The target was UPF0102 protein SAMN02910406_01654 from Oscillospiraceae, or possibly one domain of it. Its site combined a helical face rich in lysine and arginine with a nearby strand.

Target sequence: MQKKQNSRDIGEDYVCGYLRENGYEILERNFTVRGGEIDIIASQGNKIAFVEVKTRKVGALTTGESAITYTKKQRLIKTARVYLSKKNIKAFCRFDVAVVHHDGGKVVFFKYYRSAFDASSK

Starting design, a 67-residue minibinder: MGGFNQADKELFVAIAEIEDPREQLRLARELRRRFLAKYEEFSEEDRAFFAIFFRDTEAEALAEIAQ

Folding the sequences together gives this model.
Amino acid sequence: MQKKQNSRDIGEDYVCGYLRENGYEILERNFTVRGGEIDIIASQGNKIAFVEVKTRKVGALTTGESAITYTKKQRLIKTARVYLSKKNIKAFCRFDVAVVHHDGGKVVFFKYYRSAFDASSK
Amino acid sequence: MGGFNQADKELFVAIAEIEDPREQLRLARELRRRFLAKYEEFSEEDRAFFAIFFRDTEAEALAEIAQ
Repeated sequence: MQKKQNSRDIGEDYVCGYLRENGYEILERNFTVRGGEIDIIASQGNKIAFVEVKTRKVGALTTGESAITYTKKQRLIKTARVYLSKKNIKAFCRFDVAVVHHDGGKVVFFKYYRSAFDASSK
Repeated sequence: MGGFNQADKELFVAIAEIEDPREQLRLARELRRRFLAKYEEFSEEDRAFFAIFFRDTEAEALAEIAQ
């Protein structure tokens, strides 16, 4: 039995695999509060990466890879602080972006941007 | 979160999870009062974050109430 994955699941599954191959433990996926969501939360040692996954199907309208807006950054920062408070975690934090393009259910382009922005730099 | 004790942190999390906008607004205003009472205990980074957090949370709750 084959289940058809949606575009978001394809991208997020691929990024989780990448992170695991690079020594990260996946702590949570799709952590959601009012007004904010973080796609992947992963840890390595005493560092936590909050990862935004940008996924596009080849042949779709192509504007979905724009830079993260100020408003989106603020929502990500809020959501991350809620996560850390809820879990009572003190860790060094990083906000990463992963870009995934897929075609026919296969990943055909992938790029991972470490520290796309830093909450402490405002 | 510098000046906030455990109860304050729990309130911060609760505000982010509450679905009822009237209750969200009430709790956000309460946490803001605690934040202002302890204002000098927070770092500049925390002060900037919470200023935006309270502004945005209260505005969003008020908009939902008005619908």

All structures here were predicted, and every reported effect came from a computed assessment of the interface rather than a measurement. Each mutant was compared with the baseline, the best design up to that point.

## Phe12 to Val, Val13 to Met

In the binder's first helix, Phe12 lay against target Arg81, Val82 and Ser85, and Val13 against Val82, Ser85 and Lys86. Changing them to Val and Met was predicted to impair binding severely. The mutant could not be placed with confidence. Either the lost ring or the longer neighbor may have spoiled the fit.

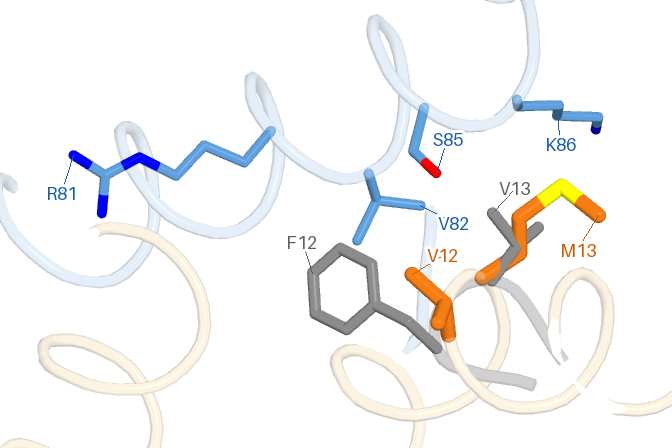
Phe12 to Val and Val13 to Met by Arg81, Val82, Ser85 and Lys86, with old side chains gray, new ones orange and target residues blue. These views use one predicted model apiece and draw its polar contacts as dashes; the description keeps to bonds found in a majority of the models.

## Met1 to Leu, Asp46 to Val

The binder's terminal Met1, which grazed target Arg81 and Ser85, became Leu. Asp46, in the third helix and salt-bridged to Arg81, became Val. The modelled interaction got much weaker, with no reliable pose. Losing the charge pair was the likelier cause, though it was not tested alone.

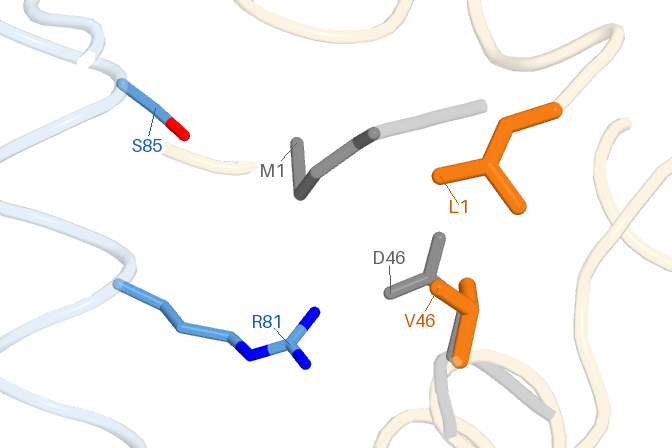
Met1 to Leu and Asp46 to Val, with target Arg81 and Ser85.

## Phe49 to Tyr

Phe49, on the binder's third helix, rested on target Ile77, Lys78 and Arg81. Tyr here was predicted to destabilize the complex greatly, and its position on the target became uncertain. The added hydroxyl may have lacked room or a partner among the nonpolar parts of those side chains.

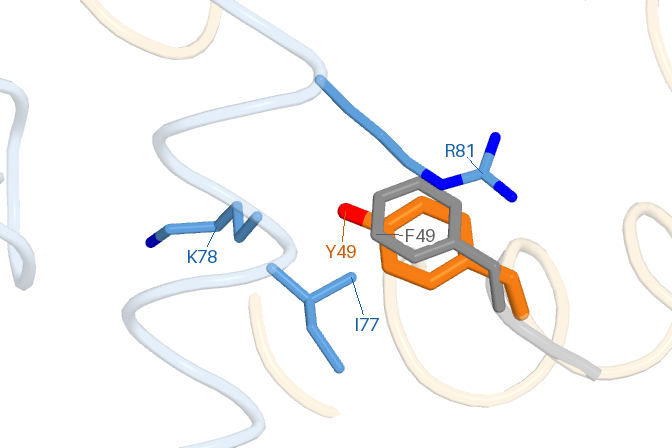
Phe49 to Tyr, with target Ile77, Lys78 and Arg81.

## Gln24 to Asn

Gln24, in the binder's second helix, leaned on Arg34 of the target strand. The Asn mutant outperformed in silico and became the baseline. Asn24 kept the packing and added a hydrogen bond to Arg34, probably because the shorter side chain positioned its amide better.

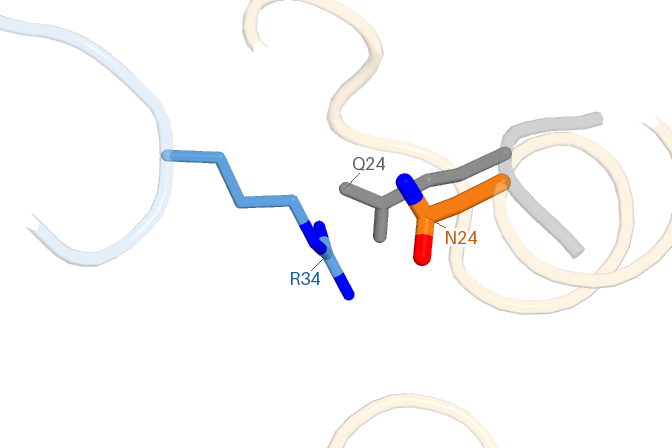
Gln24 to Asn, with target Arg34.

## Glu19 to Trp, Phe53 to Tyr

Binder loop residue Glu19, whose backbone hydrogen-bonded to target Arg34, became Trp. Phe53, packed against target Lys78, became Tyr. Together they were predicted to boost binding, and both were carried forward.

Trp19 kept the backbone bond and also covered Val33 and Arg34, while Tyr53 stayed on Lys78. Binder Ile18 lost its backbone bond to Arg34. A broad indole suits both valine and arginine surfaces, which may explain the gain, but neither mutation was isolated.

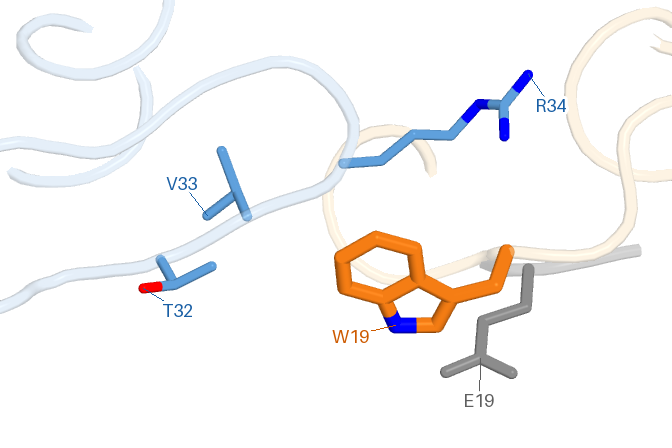
Glu19 to Trp, with target Thr32, Val33 and Arg34.

## Glu17 to Ala, Pro21 to Glu

The binder's Glu17 formed a salt bridge with target Lys86, while Pro21 only brushed Arg34. With Ala and Glu in their places, the mutant underperformed badly in silico and had no trustworthy pose. The missing bridge could account for this, as could losing proline's rigidity in the second helix.

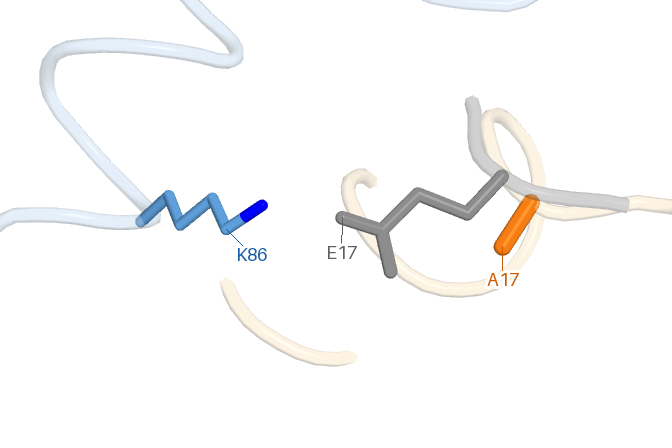
Glu17 to Ala, with target Lys86.

## Glu45 to Leu, Ala61 to Arg

Both positions lay in the binder's third helix. Glu45 by now only skimmed target Arg81 and Ser120, and Ala61 skimmed Arg34. Substituting Leu and Arg was predicted to diminish binding.

Leu45 made no lasting contact, while Arg61 pressed against Arg34, bringing like charges together. Binder Asn24 lost its hold on Arg34 and Glu60 its salt bridge to target Arg75, although Ile18 regained its backbone bond. Repulsion and crowding at Arg34 were plausible causes.

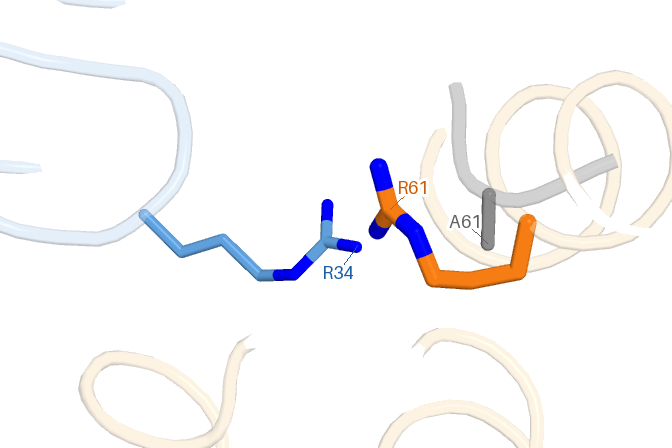
Ala61 to Arg, with target Arg34.

## Phe49 to Met

Binder Phe49, still seated on target Ile77, Lys78 and Arg81, was changed to Met. The modelled interaction weakened sharply, and no dependable arrangement emerged. Methionine is also nonpolar, so this suggested that the spot needed a flat, rigid ring.

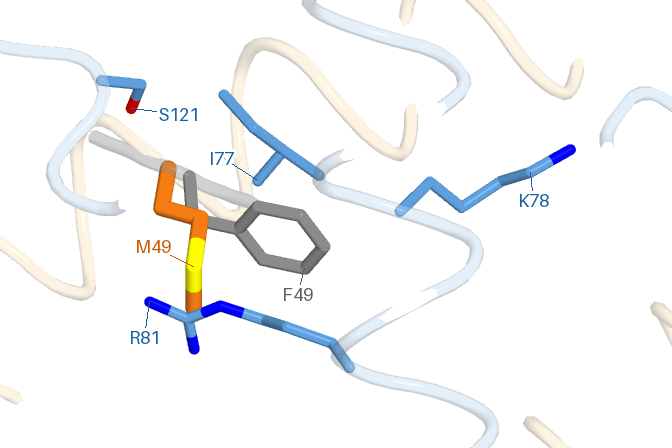
Phe49 to Met, with target Ile77, Lys78 and Arg81.

## Phe12 to Tyr, Ala16 to Ser

Binder Phe12 touched target Arg81, Val82 and Ser85. Ala16 nestled against Val33 and Val82, its backbone hydrogen-bonded to that of Arg34. Adding a hydroxyl to each, as Tyr and Ser, was predicted to impair binding heavily.

Tyr12 packed on Arg81 and Val82 and bonded to the Lys78 backbone, and Ser16 kept alanine's contacts. These contacts did not explain the drop, though burying polar groups beside valines may have been costly.

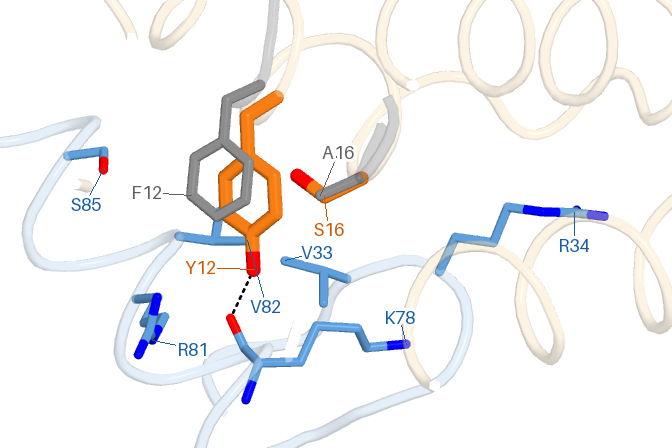
Phe12 to Tyr and Ala16 to Ser, with target Val33, Arg34, Lys78, Arg81, Val82 and Ser85.

## Asp56 to Asn, Glu64 to Leu

On the binder's third helix, Asp56 had no regular target partner and Glu64 was salt-bridged to target Arg34. The mutant with Asn56 and Leu64 was predicted to destabilize the complex substantially. Asn56 remained unengaged and Leu64 hardly reached Arg34. The lost bridge was the likely cause, although both mutations removed negative charge opposite a basic site.

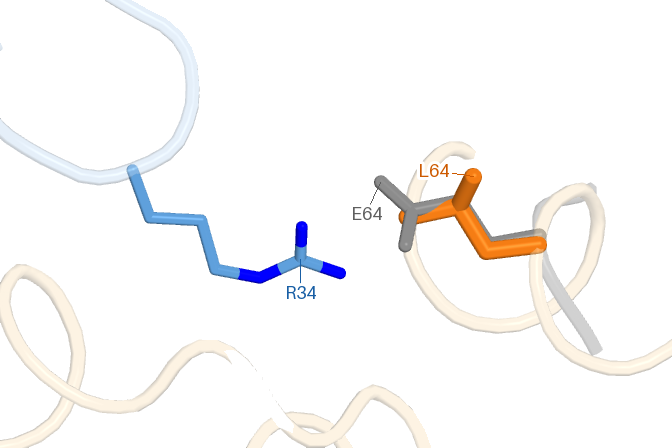
Glu64 to Leu, with target Arg34.

## Ala16 to Val

Binder Ala16 sat between target Val33 and Val82, sharing a backbone hydrogen bond with Arg34. Val at this position was predicted to diminish binding drastically, leaving the pose unresolved. Its branched side chain probably did not fit where the two backbones came so close.

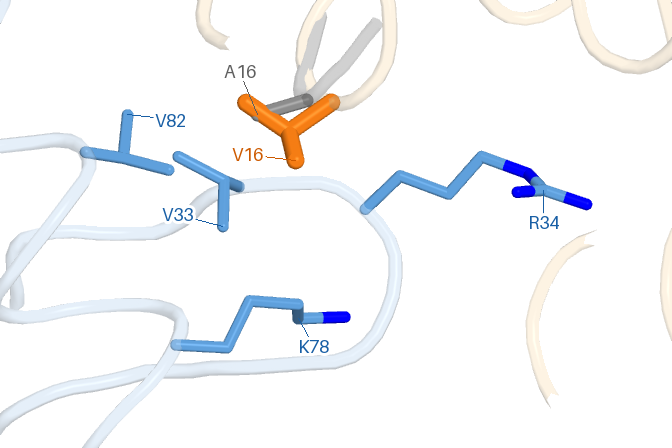
Ala16 to Val, with target Val33, Arg34, Lys78 and Val82.

## Ile18 to Thr, Glu45 to Phe

Binder loop residue Ile18 had only marginal contact with target Arg34, as did Glu45 with Arg81 and Ser120. Changing them to Thr and Phe was predicted to improve binding, and this mutant became the baseline. Thr18 stayed marginal, Phe45 found no steady partner, and binder Glu60 lost its bridge to target Arg75. The contacts left the gain unexplained.

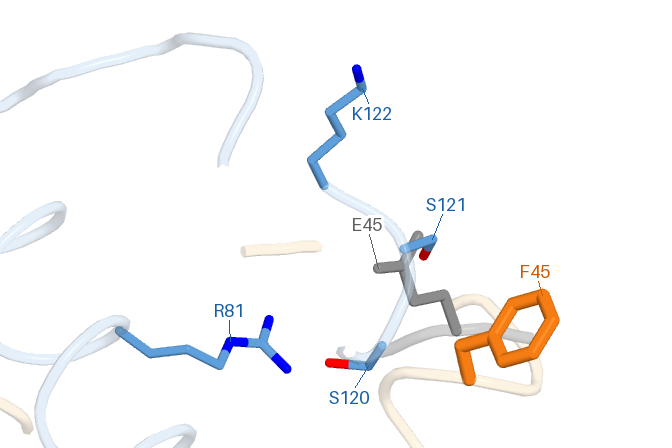
Glu45 to Phe, with target Arg81, Ser120, Ser121 and Lys122.

## Phe12 to Met, Glu64 to Leu

Binder Phe12, resting on target Arg81 and Val82, became Met, and Glu64, paired with Arg34, became Leu. The modelled interaction got far weaker, with no credible placement. An aromatic contact and a salt bridge were removed together, so either could have been responsible.

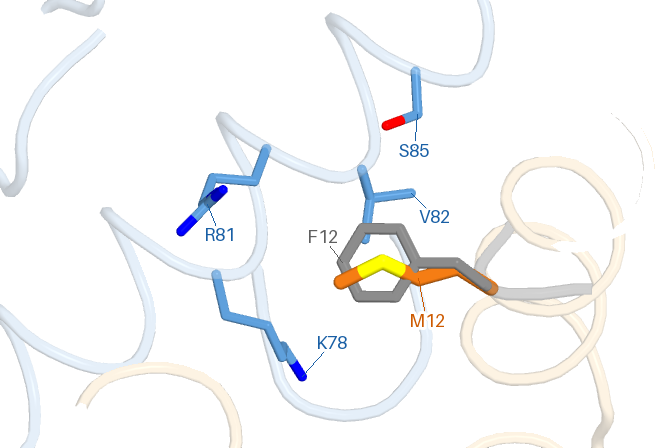
Phe12 to Met, with target Lys78, Arg81, Val82 and Ser85.

## Ala16 to Leu, Phe49 to Asp

Leu replaced binder Ala16, beside target Val33, Arg34 and Val82, and Asp replaced Phe49, over Ile77, Lys78 and Arg81. This mutant underperformed by a wide margin in silico and could not be docked reliably. Leucine probably overfilled a tight space, while aspartate offered a complementary charge but no ring for packing.

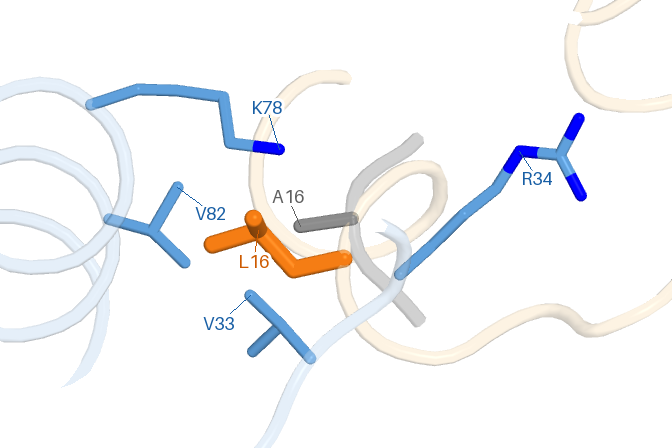
Ala16 to Leu, with target Val33, Arg34, Lys78 and Val82.

## Gln6 to Leu, Ile15 to Ala

In the binder's first helix, Gln6 lightly touched target Asn88, and Ile15 lightly touched Arg34. The change to Leu and Ala was predicted to impair binding. Both contacts stayed faint, while binder Lys9 gained packing on Ser85 and Thr18 a backbone bond to Arg34. The interface offered no explanation, but trimming Ile15 might have loosened the binder's own fold.

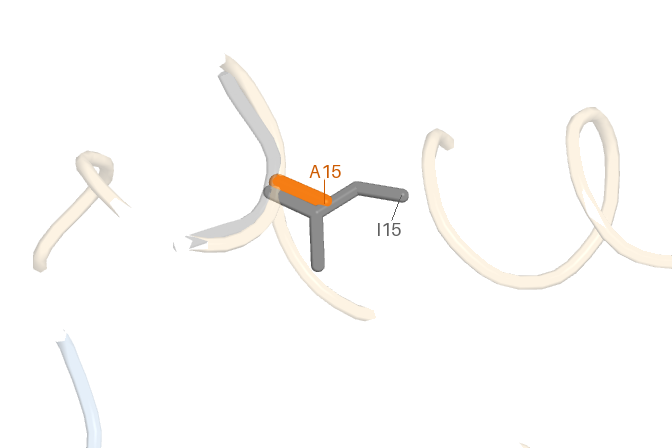
Close-up of the binder's Ile15 to Ala mutation.

## Gln6 to Phe, Phe49 to Trp

Binder Gln6, at the fringe by target Asn88, became Phe, and Phe49, on Ile77, Lys78 and Arg81, became Trp. Predicted binding was essentially unchanged, so the baseline was retained. Phe6 made no persistent contact, Trp49 kept phenylalanine's partners, and binder Val13 gained packing on Val82. Position 49 apparently accepted a larger ring, so size alone was unlikely to explain the tyrosine result.

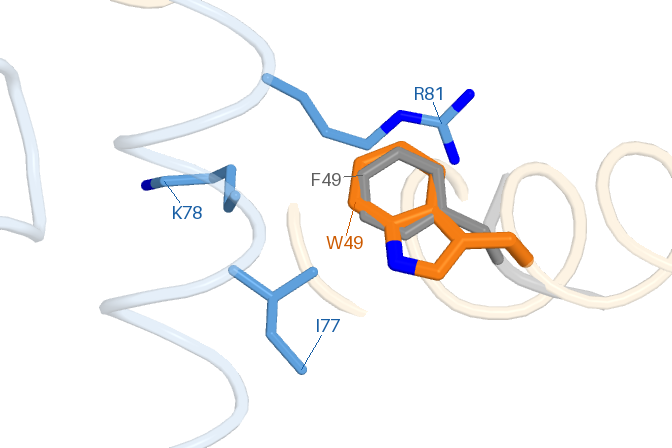
Phe49 to Trp, with target Ile77, Lys78 and Arg81.

## Phe12 to Tyr, Phe49 to Arg

Binder Phe12, against target Arg81 and Val82, became Tyr, and Phe49, against Ile77, Lys78 and Arg81, became Arg. The pair was predicted to destabilize the complex severely, and no convincing pose was found. Arg49 would have put a positive charge beside Lys78 and Arg81, and the Tyr12 hydroxyl may have added to the cost.

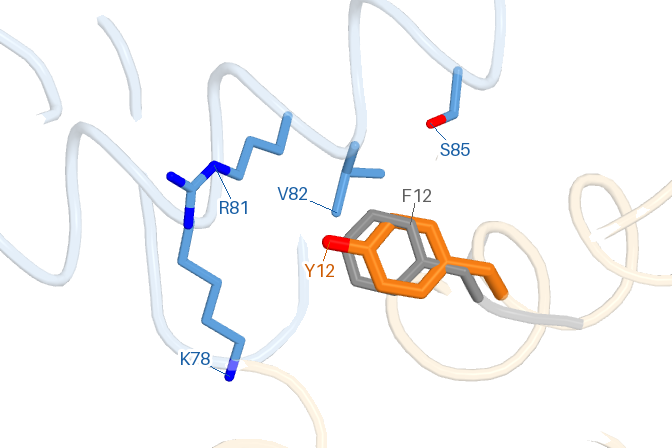
Phe12 to Tyr, with target Lys78, Arg81, Val82 and Ser85.

## What the predictions favored

The best design carried Ile18 to Thr, Glu19 to Trp, Gln24 to Asn, Glu45 to Phe and Phe53 to Tyr. It far outperformed the starting design in silico, with a confidently predicted interface.

Final sequence: MGGFNQADKELFVAIAETWDPRENLRLARELRRRFLAKYEEFSEFDRAFFAIYFRDTEAEALAEIAQ

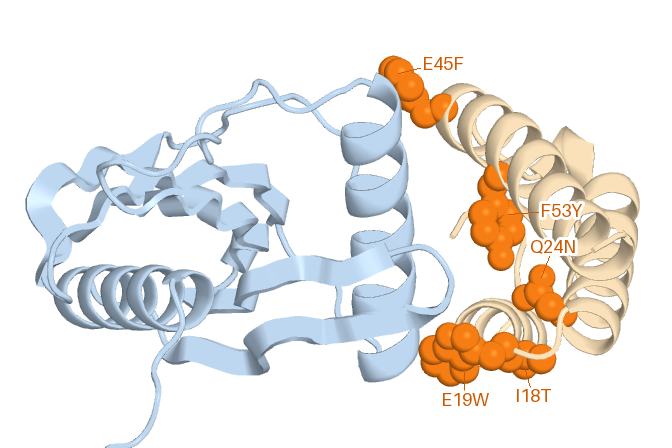
The final complex, with the target pale blue, the binder pale orange and side chains that differ from the start as orange spheres.

Along the target helix, the predictions favored aromatic packing: binder Phe12 on Arg81 and Val82, Phe or Trp at 49 on Ile77, Lys78 and Arg81, and Tyr53 on Lys78. Val13 covered Ser85 and Lys86 nearby. Between target Val33 and Val82, they favored a small, nonpolar Ala16.

Target Arg34 was a hub, engaged by the backbones of binder Ala16 and Trp19, the Trp19 ring and the short amide of Asn24. Acidic side chains complemented the site's positive charge, with binder Glu17 at Lys86, Asp46 at Arg81 and Glu64 at Arg34.

The predictions argued against removing those acids, enlarging Ala16, placing positive charge near the target's arginines, or giving positions 12 and 49 a hydroxyl or a nonaromatic side chain. Of these warnings, only those for positions 16 and 49 were backed by single mutations.